Researcher: The binder covers a surface of acylphosphatase formed by its C-terminal stretch, a neighbouring strand, and a helix with the loop leading into it.

The target sequence is: MSNVRAHVYIRGHVLGVFFRATTKEKASEYGIHGWVKNCTDGRVEAVFEGKKEAVDKIIDWCWKGPAGAFVEEMQVHKEEHSDAFDGFSIIF

The starting antibody Fv is: VH: QVQLVQSGAEVKKPGSSVKVSCKASGYTSKSSFISWVRQAPGQGLEWIGGILLGSGYTNYNAKFQGRVTITVDKSTTTAYMELSSLRSEDTAVYFCARDIDLGLPSGFGVWGQGTTVTVSS VL: DIQMTQSPSSLSASVGDRVTITCKASQSIYTDLAWYQQKPGKAPKFLIYAASSLHSGVPDRFSGSGSGTDFTLTISSLQPEDFATYFCQQFGDQTVTFGQGTKLEIK

Computed backbone of the complex, before any changes:
């Protein structure tokens, strides 16, 4: 009940605007574990794992993104959490 | 201090496979991403792929898709790279490396010592 | 894939010289660029991240600049230990590509 996992895809003007770095900063602030990366198709992809309230908060933040970002579309997929993470990382 | 220690040199025949290990020593989190990079003699660096230690999530360079398998043994914090159907062009030094966590996209801050794989008929 | 082209392929310089190496990306990678030094028989050594930020322990004679597609590594006063090959590397998307390298030889 308390821990959830969301797999998120973000489309728009989201590359080259510090989306990954700012997401990592927000994840640390909200106590979120998981990862974020840029995809070759131009999307930002992330996994957020943590308390439901915190995961909802970071997803809400993702609609705004960092300064310079413009989010057109977001897909959110709920998944079972697995305790696979002990921090939040930017990956390739 | 984190170190990446790789398995020893290999001499292989064409058509065979090689499996190189990369053991992380010192503190290593489940959120570490270990990459494999190779360098043929006198050539540049080529990224092969990588694996996230905790989840086992992998991403591969399309050039190697179908011939490479990267795995992790979570209990020993050891990553493995297996390259199959070896050819003489696969002769190279194979490195494992991990990114340095500086709060922004960085680069490979920690490198293994390299494993020489020689493919000869 | 994003292609990284370095120039020059090699250069010779004397101790004390100012050396400039360039790296060009086939599309914008903003500041998602790292620089490495590699000596013969050794693993690459991390020098610069985020195009311009100096990694801990790297001498301050090394500097990086650029954004978008054009990037420069500068060594302000070449030392004997700077003989090496230098690589740039992009990480602007899920692929990872390196420049072909620049071999710096001491005259």
């Amino acid at each position: 009940m308390s821990n959830v996992r969301a797999h998120v895809y973000i489309r728009g003007h989201v590359l080259g605007v510090f989306f990954r770095a700012t997401t990592k900063e927000k994840a640390s602030e909200y106590g979120i574990h998981g990862w974020v990366k840029n995809c070759t198709d131009g999307r930002v992809e992330a996994v957020f794992e943590g308390k439901k309230e915190a995961v909802d908060k970071i997803i809400d933040w993702c609609w705004k993104g960092p300064a310079g970002a413009f989010v057109e579309e977001m897909q959110v997929h709920k998944e079972e959490h697995s305790d696979a993470f002990d921090g939040f990382s930017i990956i390739f | 201090q984190v170190q990446l220690v790789q398995s020893g040199a290999e001499v292989k025949k064409p058509g065979s496979s090689v499996k190189v290990s990369c053991k992380a020593s010192g503190y290593t989190s489940k959120s570490s991403f270990i990459s494999w990079v190779r360098q043929a003699p006198g050539q540049g660096l080529e990224w092969i792929g990588g694996i996230l230690l905790g989840s086992g999530y992998t991403n591969y360079n399309a050039k190697f898709q179908g011939r490479v398998t990267i795995t992790v043994d979570k209990s020993t914090t050891t990553a493995y790279m297996e390259l199959s159907s070896l050819r003489s062009e696969d002769t190279a030094v194979y490195f494992c490396a991990r990114d340095i966590d500086l709060g922004l996209p960085s680069g490979f801050g920690v490198w293994g010592q390299g494993t020489t794989v020689t493919v000869s008929s | 894939d994003i292609q990284m082209t370095q120039s020059p392929s090699s250069l010779s310089a004397s101790v004390g010289d100012r050396v400039t190496i360039t790296c060009k990306a086939s599309q914008s990678i903003y500041t998602d660029l790292a620089w490495y030094q590699q000596k013969p028989g050794k693993a690459p050594k991390f020098l610069i991240y985020a195009a311009s930020s100096l990694h801990s322990g790297v001498p301050d004679r090394f500097s990086g600049s650029g954004s978008g597609t054009d990037f420069t590594l500068t060594i302000s006063s070449l030392q004997p230990e700077d003989f090496a090959t230098y690589f740039c590397q992009q990480f602007g998307d899920q692929t990872v590509t390196f420049g072909q390298g620049t071999k710096l030889e001491i005259k």

Modeller: H: and L: mark the binder's heavy and light chains, each numbered sequentially rather than by an antibody scheme; residues without a prefix belong to the target. The structures and outcomes are all predictions, with no measurements behind them. Each step modifies the incumbent, the best design so far.

Researcher: Rate H:Y57->L: does it help, hurt or do neither?

Modeller: It is predicted to hurt. In CDR-H2, the tyrosine lies against W35 and I91 and hydrogen-bonds to K37. The variant has no reliable pose, but leucine lacks both the aromatic ring and the hydroxyl, which may explain the loss. The starting design remains the incumbent.

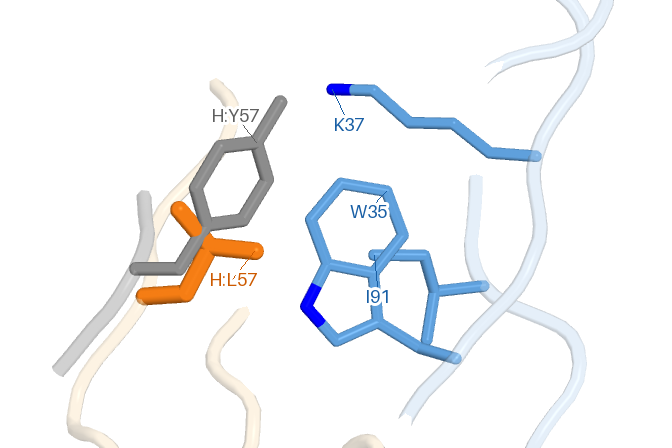
H:Y57->L beside W35, K37 and I91, with the old side chain gray, the new one orange and target residues blue. These views use one predicted model apiece and draw its polar contacts as dashes; the text counts only contacts that most of the models share.

Researcher: Is H:N59->V likely to gain or lose affinity?

Modeller: It is expected to lose a great deal. The asparagine hydrogen-bonds to the backbone of F92, the target's last residue. Valine's side chain cannot make that bond, a plausible cause, although the variant's placement is uncertain.

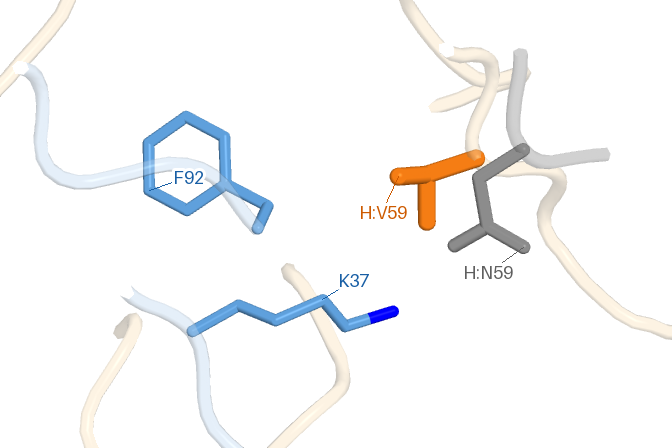
H:N59->V with K37 and F92.

Researcher: Tell me whether H:G54->Y + H:D101->P improves affinity.

Modeller: No, predicted affinity drops sharply. H:G54 only grazes A84, while H:D101 in CDR-H3 forms a salt bridge with K24. Proline removes that charge and restricts the backbone, and tyrosine adds bulk. No dependable structure emerges, and either change could be responsible.

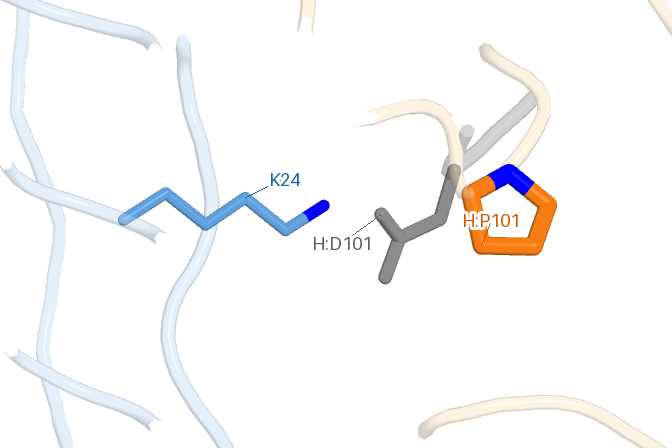
H:D101->P with K24.

Researcher: Does binding survive H:S29->K + H:P105->W intact?

Modeller: Yes, predicted binding is about the same. The lysine rests against D86, replacing serine's hydrogen bond, and the tryptophan meets F18, whereas proline lies against R20 and I90. Elsewhere, H:W47 reaches F92, H:L104 reaches A21 and the H:G103 backbone bonds to K24, while L:Y30 leaves L15. Gains may offset losses, and neither change is kept.

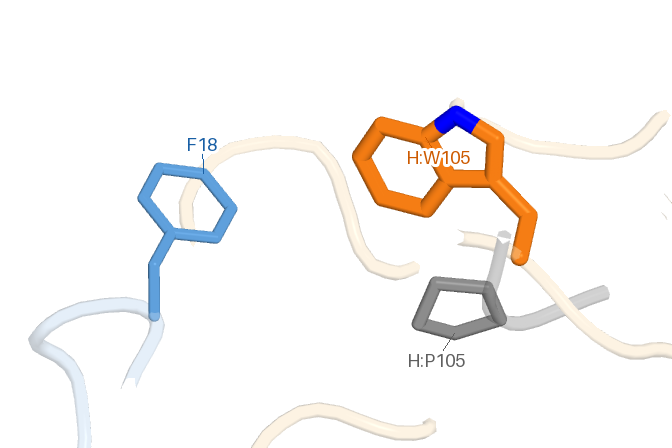
H:P105->W near F18, with the old binder laid onto the new pose.

Researcher: How do you rate H:K30->M + H:N59->Y?

Modeller: It hurts badly in the prediction. H:K30 in CDR-H1 runs along A84, F85 and D86, bonding to the D83 backbone and, through its own backbone, to D86. Methionine removes the positive charge beside this acidic loop, and tyrosine replaces the small amide that bonds to F92. The new pose is unclear, and the effects cannot be separated.

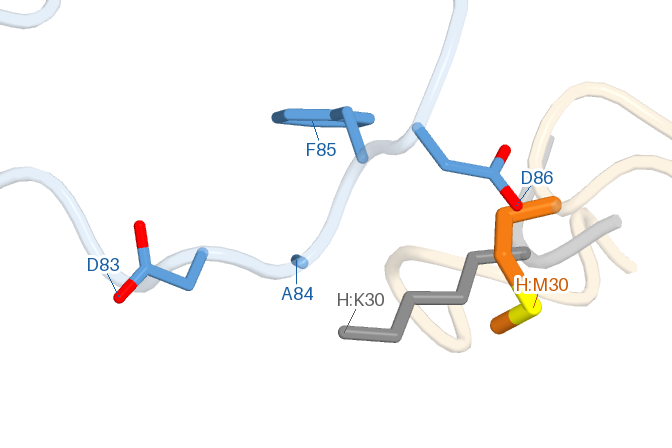
H:K30->M beside D83, A84, F85 and D86, with the variant laid onto the earlier design's pose.

Researcher: Assess whether H:S29->T gains or loses affinity.

Modeller: Likely neither; computed affinity holds. Threonine keeps a hydroxyl but only brushes D86, without serine's hydrogen bond, and H:L52 picks up contact with F85. That hydrogen bond appears dispensable. The incumbent stays.

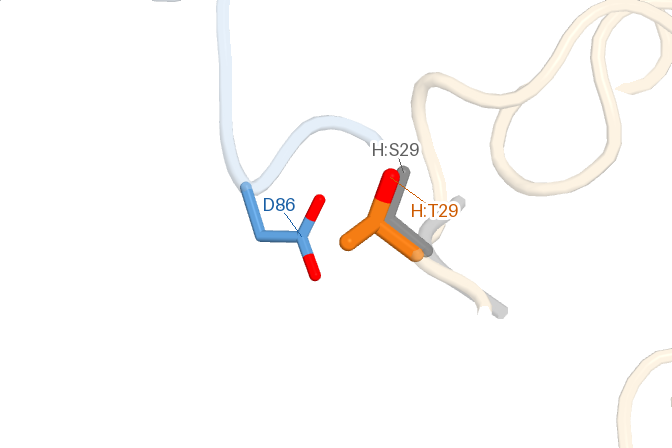
H:S29->T with D86.

Researcher: Does L:D32->Q improve affinity?

Modeller: No, modelled affinity falls steeply. This CDR-L1 aspartate forms a salt bridge with R20 on the helix. Glutamine is polar but neutral, so the result suggests that the charge pairing matters, though there is no trustworthy pose to confirm it.

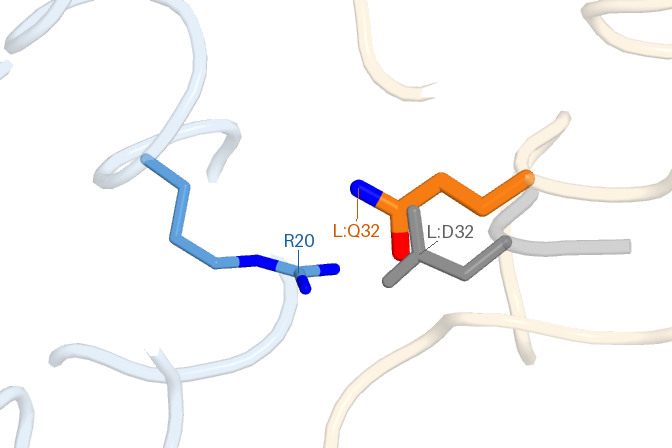
L:D32->Q with R20.

Researcher: Does binding come through H:L104->F intact?

Modeller: No, it is predicted to weaken. This CDR-H3 leucine makes only glancing contact with A21 and I90, and the variant cannot be placed with confidence. A rigid ring may fit poorly here, but the contacts do not explain the loss.

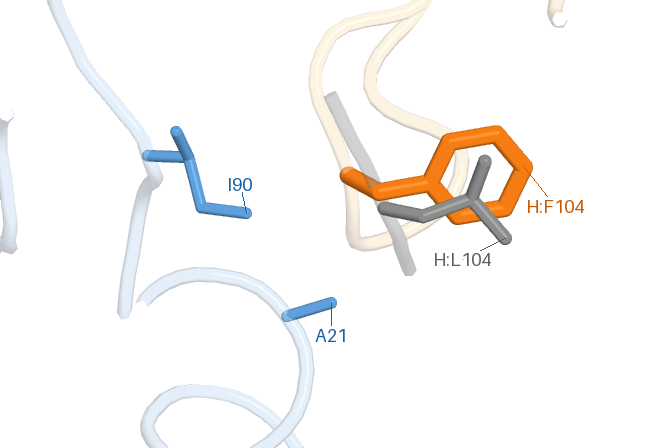
H:L104->F with A21 and I90.

Researcher: Rate L:G92->L: helpful, harmful or neutral?

Modeller: Helpful, by prediction, and the variant becomes the incumbent. This CDR-L3 position keeps its backbone hydrogen bond to N38. Nearby, L:Q94 gains contact with F92 and L:T95 with T40, while H:S29 loses its bond to D86. Leucine adds no clear contact of its own, so replacing flexible glycine may instead settle the loop against the target.

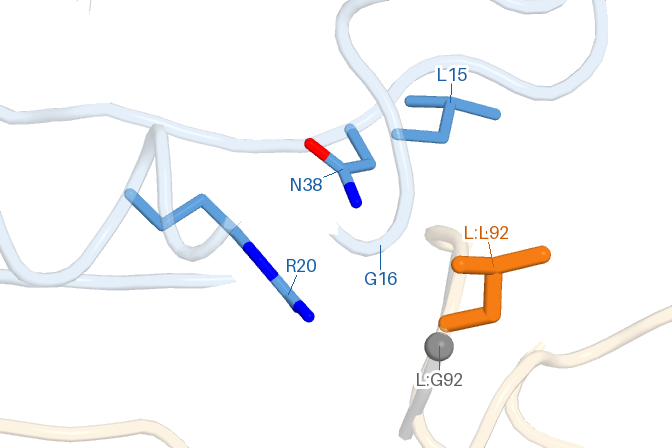
L:G92->L with L15, G16, R20 and N38.

Researcher: On that incumbent, is L:Q94->D likely to gain or lose affinity?

Modeller: It is expected to gain, and the change is carried forward. Glutamine's hydrogen bond to K37 becomes a salt bridge, and the aspartate also bonds to the T40 backbone. The backbone pairing with N38 and the contact with F92 persist, though H:L52 leaves I91. A short acidic side chain seems well matched to the target's lysine.

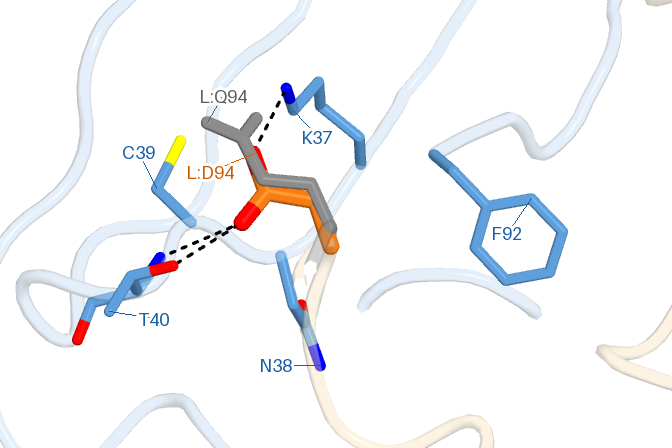
L:Q94->D with K37, N38, C39, T40 and F92.

Researcher: Tell me whether H:G103->P + L:F91->L improves affinity.

Modeller: Yes, predicted affinity improves, and both changes join the incumbent. Proline, like glycine, only skims A21, K24 and I90. Leucine keeps phenylalanine's contact with F92 and its backbone bond to R20. Meanwhile H:L104 gains F18 and H:F108 loses F92. Proline may stiffen CDR-H3, or leucine may fit more easily, but neither can be credited alone.

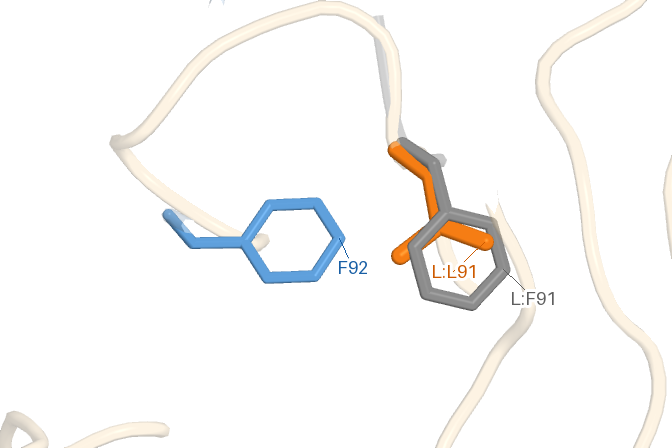
L:F91->L with the target's F92.

Researcher: Does binding survive H:L52->W + H:G54->A?

Modeller: No, it is predicted to weaken greatly, so the incumbent stands. H:L52 sits against W35 and F85, and H:G54 lies at the edge of A84. Both replacements are larger and might crowd CDR-H2, but without a credible pose that remains a guess.

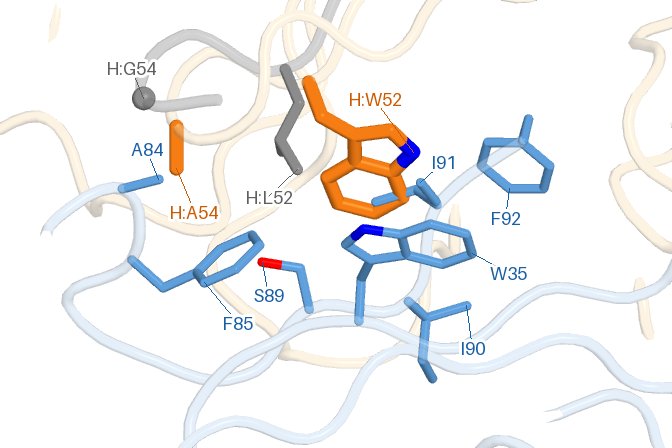
H:L52->W + H:G54->A near W35, A84, F85 and I91, with the variant laid onto the earlier design's pose.

Researcher: Does H:Y57->F + L:V96->W help, hurt or do neither?

Modeller: It is computed to hurt severely. Phenylalanine touches W35 and K37 but loses the hydrogen bond to K37 and the contact with I91. Tryptophan keeps valine's contact with F92, bonds to its backbone and reaches I91. The surroundings rearrange: H:D99 and H:F108 gain packing against F92, H:F33 and H:N59 lose it, and H:L52 trades F85 for I91. Both replacements of H:Y57 lack the hydroxyl, which suggests it matters, but tryptophan's bulk could also be to blame here.

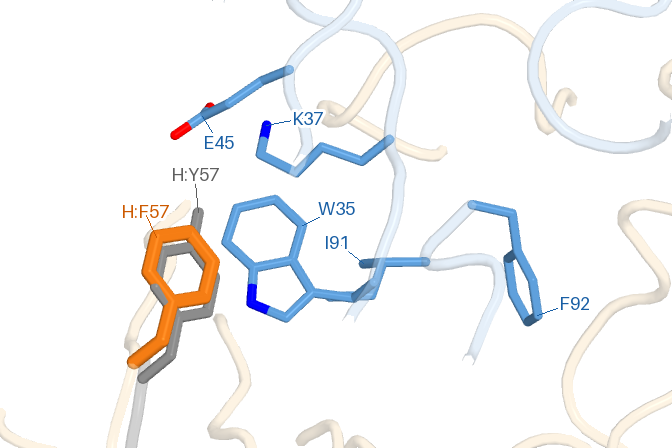
H:Y57->F with W35, K37, E45, I91 and F92.

Researcher: Assess L:D93->N for a gain or loss of affinity.

Modeller: Probably neither; predicted affinity holds. Both side chains lie against T40, although neighbouring L:D94 loses a hydrogen bond to that residue. The charge on L:D93 seems to matter little. The incumbent keeps its aspartate.

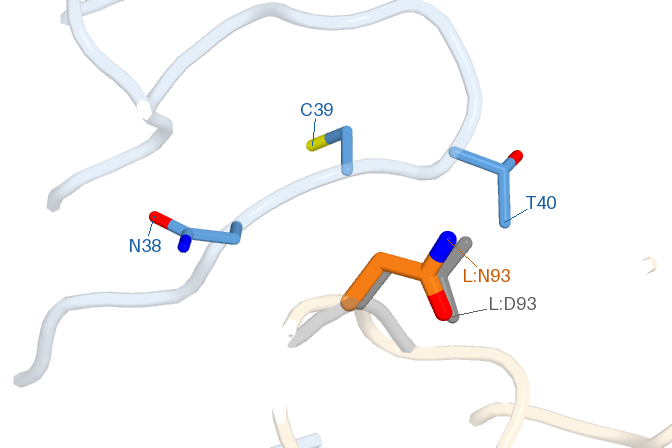
L:D93->N with N38, C39 and T40.

Researcher: Does H:S31->N + H:G54->N raise affinity?

Modeller: No, modelled affinity drops a long way. In CDR-H1, the H:S31 side chain bonds to D86 and the G87 backbone, while its own backbone bonds to D86 and S89. Asparagine there adds bonds to S89 and the G34 backbone but gives up those to D86, and H:K30 loses its hold on D83 and A84. H:N54 merely brushes A84, F85 and D86. The new bonds apparently fail to compensate, though either change may contribute.

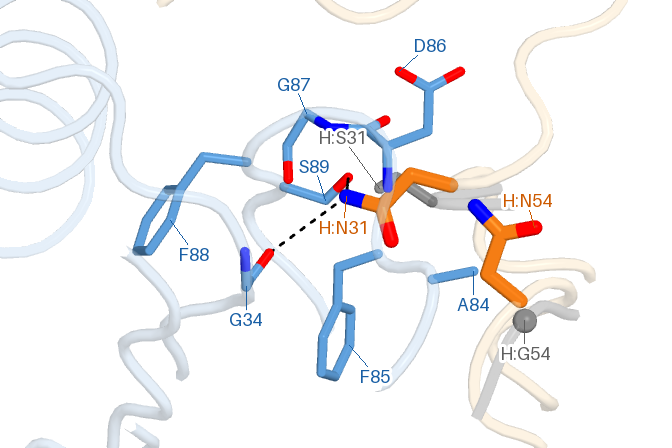
H:S31->N + H:G54->N with G34 and the stretch from A84 to S89.

Researcher: Is binding intact after H:S31->R + H:P105->S?

Modeller: No, it is predicted to be far weaker. Arginine keeps contact with G87 and the backbone bond to S89, but loses the hydrogen bonds to G87 and, despite its complementary charge, D86. H:S105 only grazes A21 and I90, where proline rests on R20 and I90. H:K30 loses A84 and its salt bridge with D83, while H:L52 regains I91. Both changed sites give up contacts, so both are suspects.

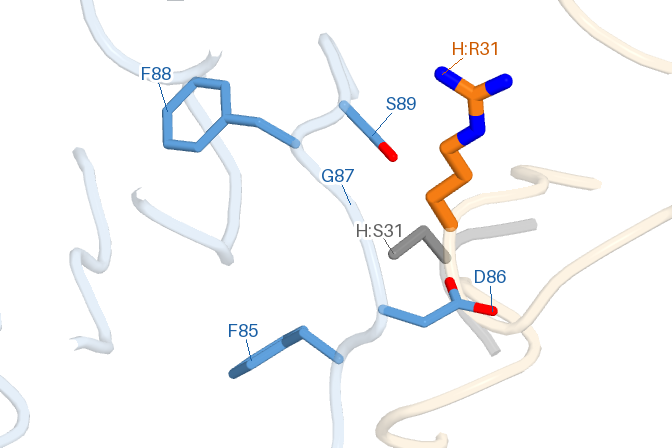
H:S31->R with the stretch from F85 to S89.

Researcher: Rate H:S31->Y.

Modeller: It hurts greatly in the prediction. Tyrosine lies against D86 and G87 and keeps the backbone bond to S89, but serine's other hydrogen bonds vanish. H:K30 loses its grip on D83, and H:S29 loses the D86 bond that the incumbent has recovered. This change stands alone, and together with the asparagine and arginine variants it suggests that a larger side chain unseats CDR-H1.

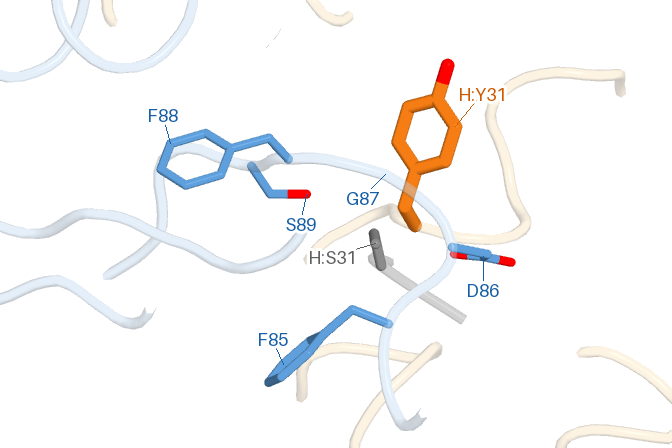
H:S31->Y with the stretch from F85 to S89.

Researcher: Is H:D101->E + H:S106->F likely to gain or lose affinity?

Modeller: It is expected to lose affinity. Glutamate preserves the salt bridge with K24. Phenylalanine settles against I90, where serine only brushes F92, and H:P105 loses contact with R20. The longer acid or the added ring may shift CDR-H3, and neither is kept.

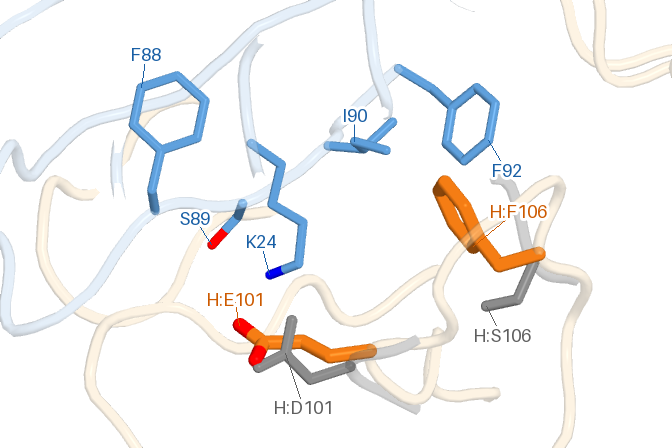
H:D101->E + H:S106->F with K24, F88, S89, I90 and F92.

Researcher: Which design ranks best overall?

Modeller: The incumbent carrying L:G92->L + L:Q94->D + H:G103->P + L:F91->L. Its predicted binding is far better than the starting design's, and its interface is modelled with confidence.

Its sequence is: VH: QVQLVQSGAEVKKPGSSVKVSCKASGYTSKSSFISWVRQAPGQGLEWIGGILLGSGYTNYNAKFQGRVTITVDKSTTTAYMELSSLRSEDTAVYFCARDIDLPLPSGFGVWGQGTTVTVSS VL: DIQMTQSPSSLSASVGDRVTITCKASQSIYTDLAWYQQKPGKAPKFLIYAASSLHSGVPDRFSGSGSGTDFTLTISSLQPEDFATYFCQQLLDDTVTFGQGTKLEIK

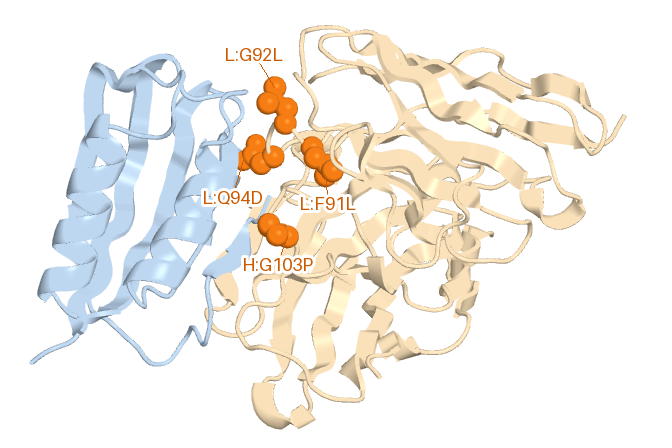
The whole final complex, with the target pale blue, the binder pale orange and side chains that differ from the start as orange spheres.

Researcher: What does this target want from a binder?

Modeller: The predictions favor acids facing its basic residues: L:D32 at R20, L:D94 at K37 and, on less direct evidence, H:D101 at K24. Along the stretch from D83 to S89, they favor small, hydrogen-bonding H:S31 beside positively charged H:K30. Around W35, I91 and F92, they favor hydrophobic cover from H:F33, H:L52, L:L91 and L:V96, with H:Y57 supplying a ring and a hydroxyl and H:N59 an amide for the F92 backbone. They also prefer leucine to glycine at L:92, and H:P103 together with L:L91, perhaps for loop shape.

They disfavor enlarging H:S31 or H:L104, neutralizing L:D32, and putting aliphatic side chains in place of H:Y57 or H:N59. Extra bulk at H:L52, H:G54 or L:V96 also looks risky, though that evidence comes only from paired changes. H:S29 and L:D93 appear to tolerate conservative replacements.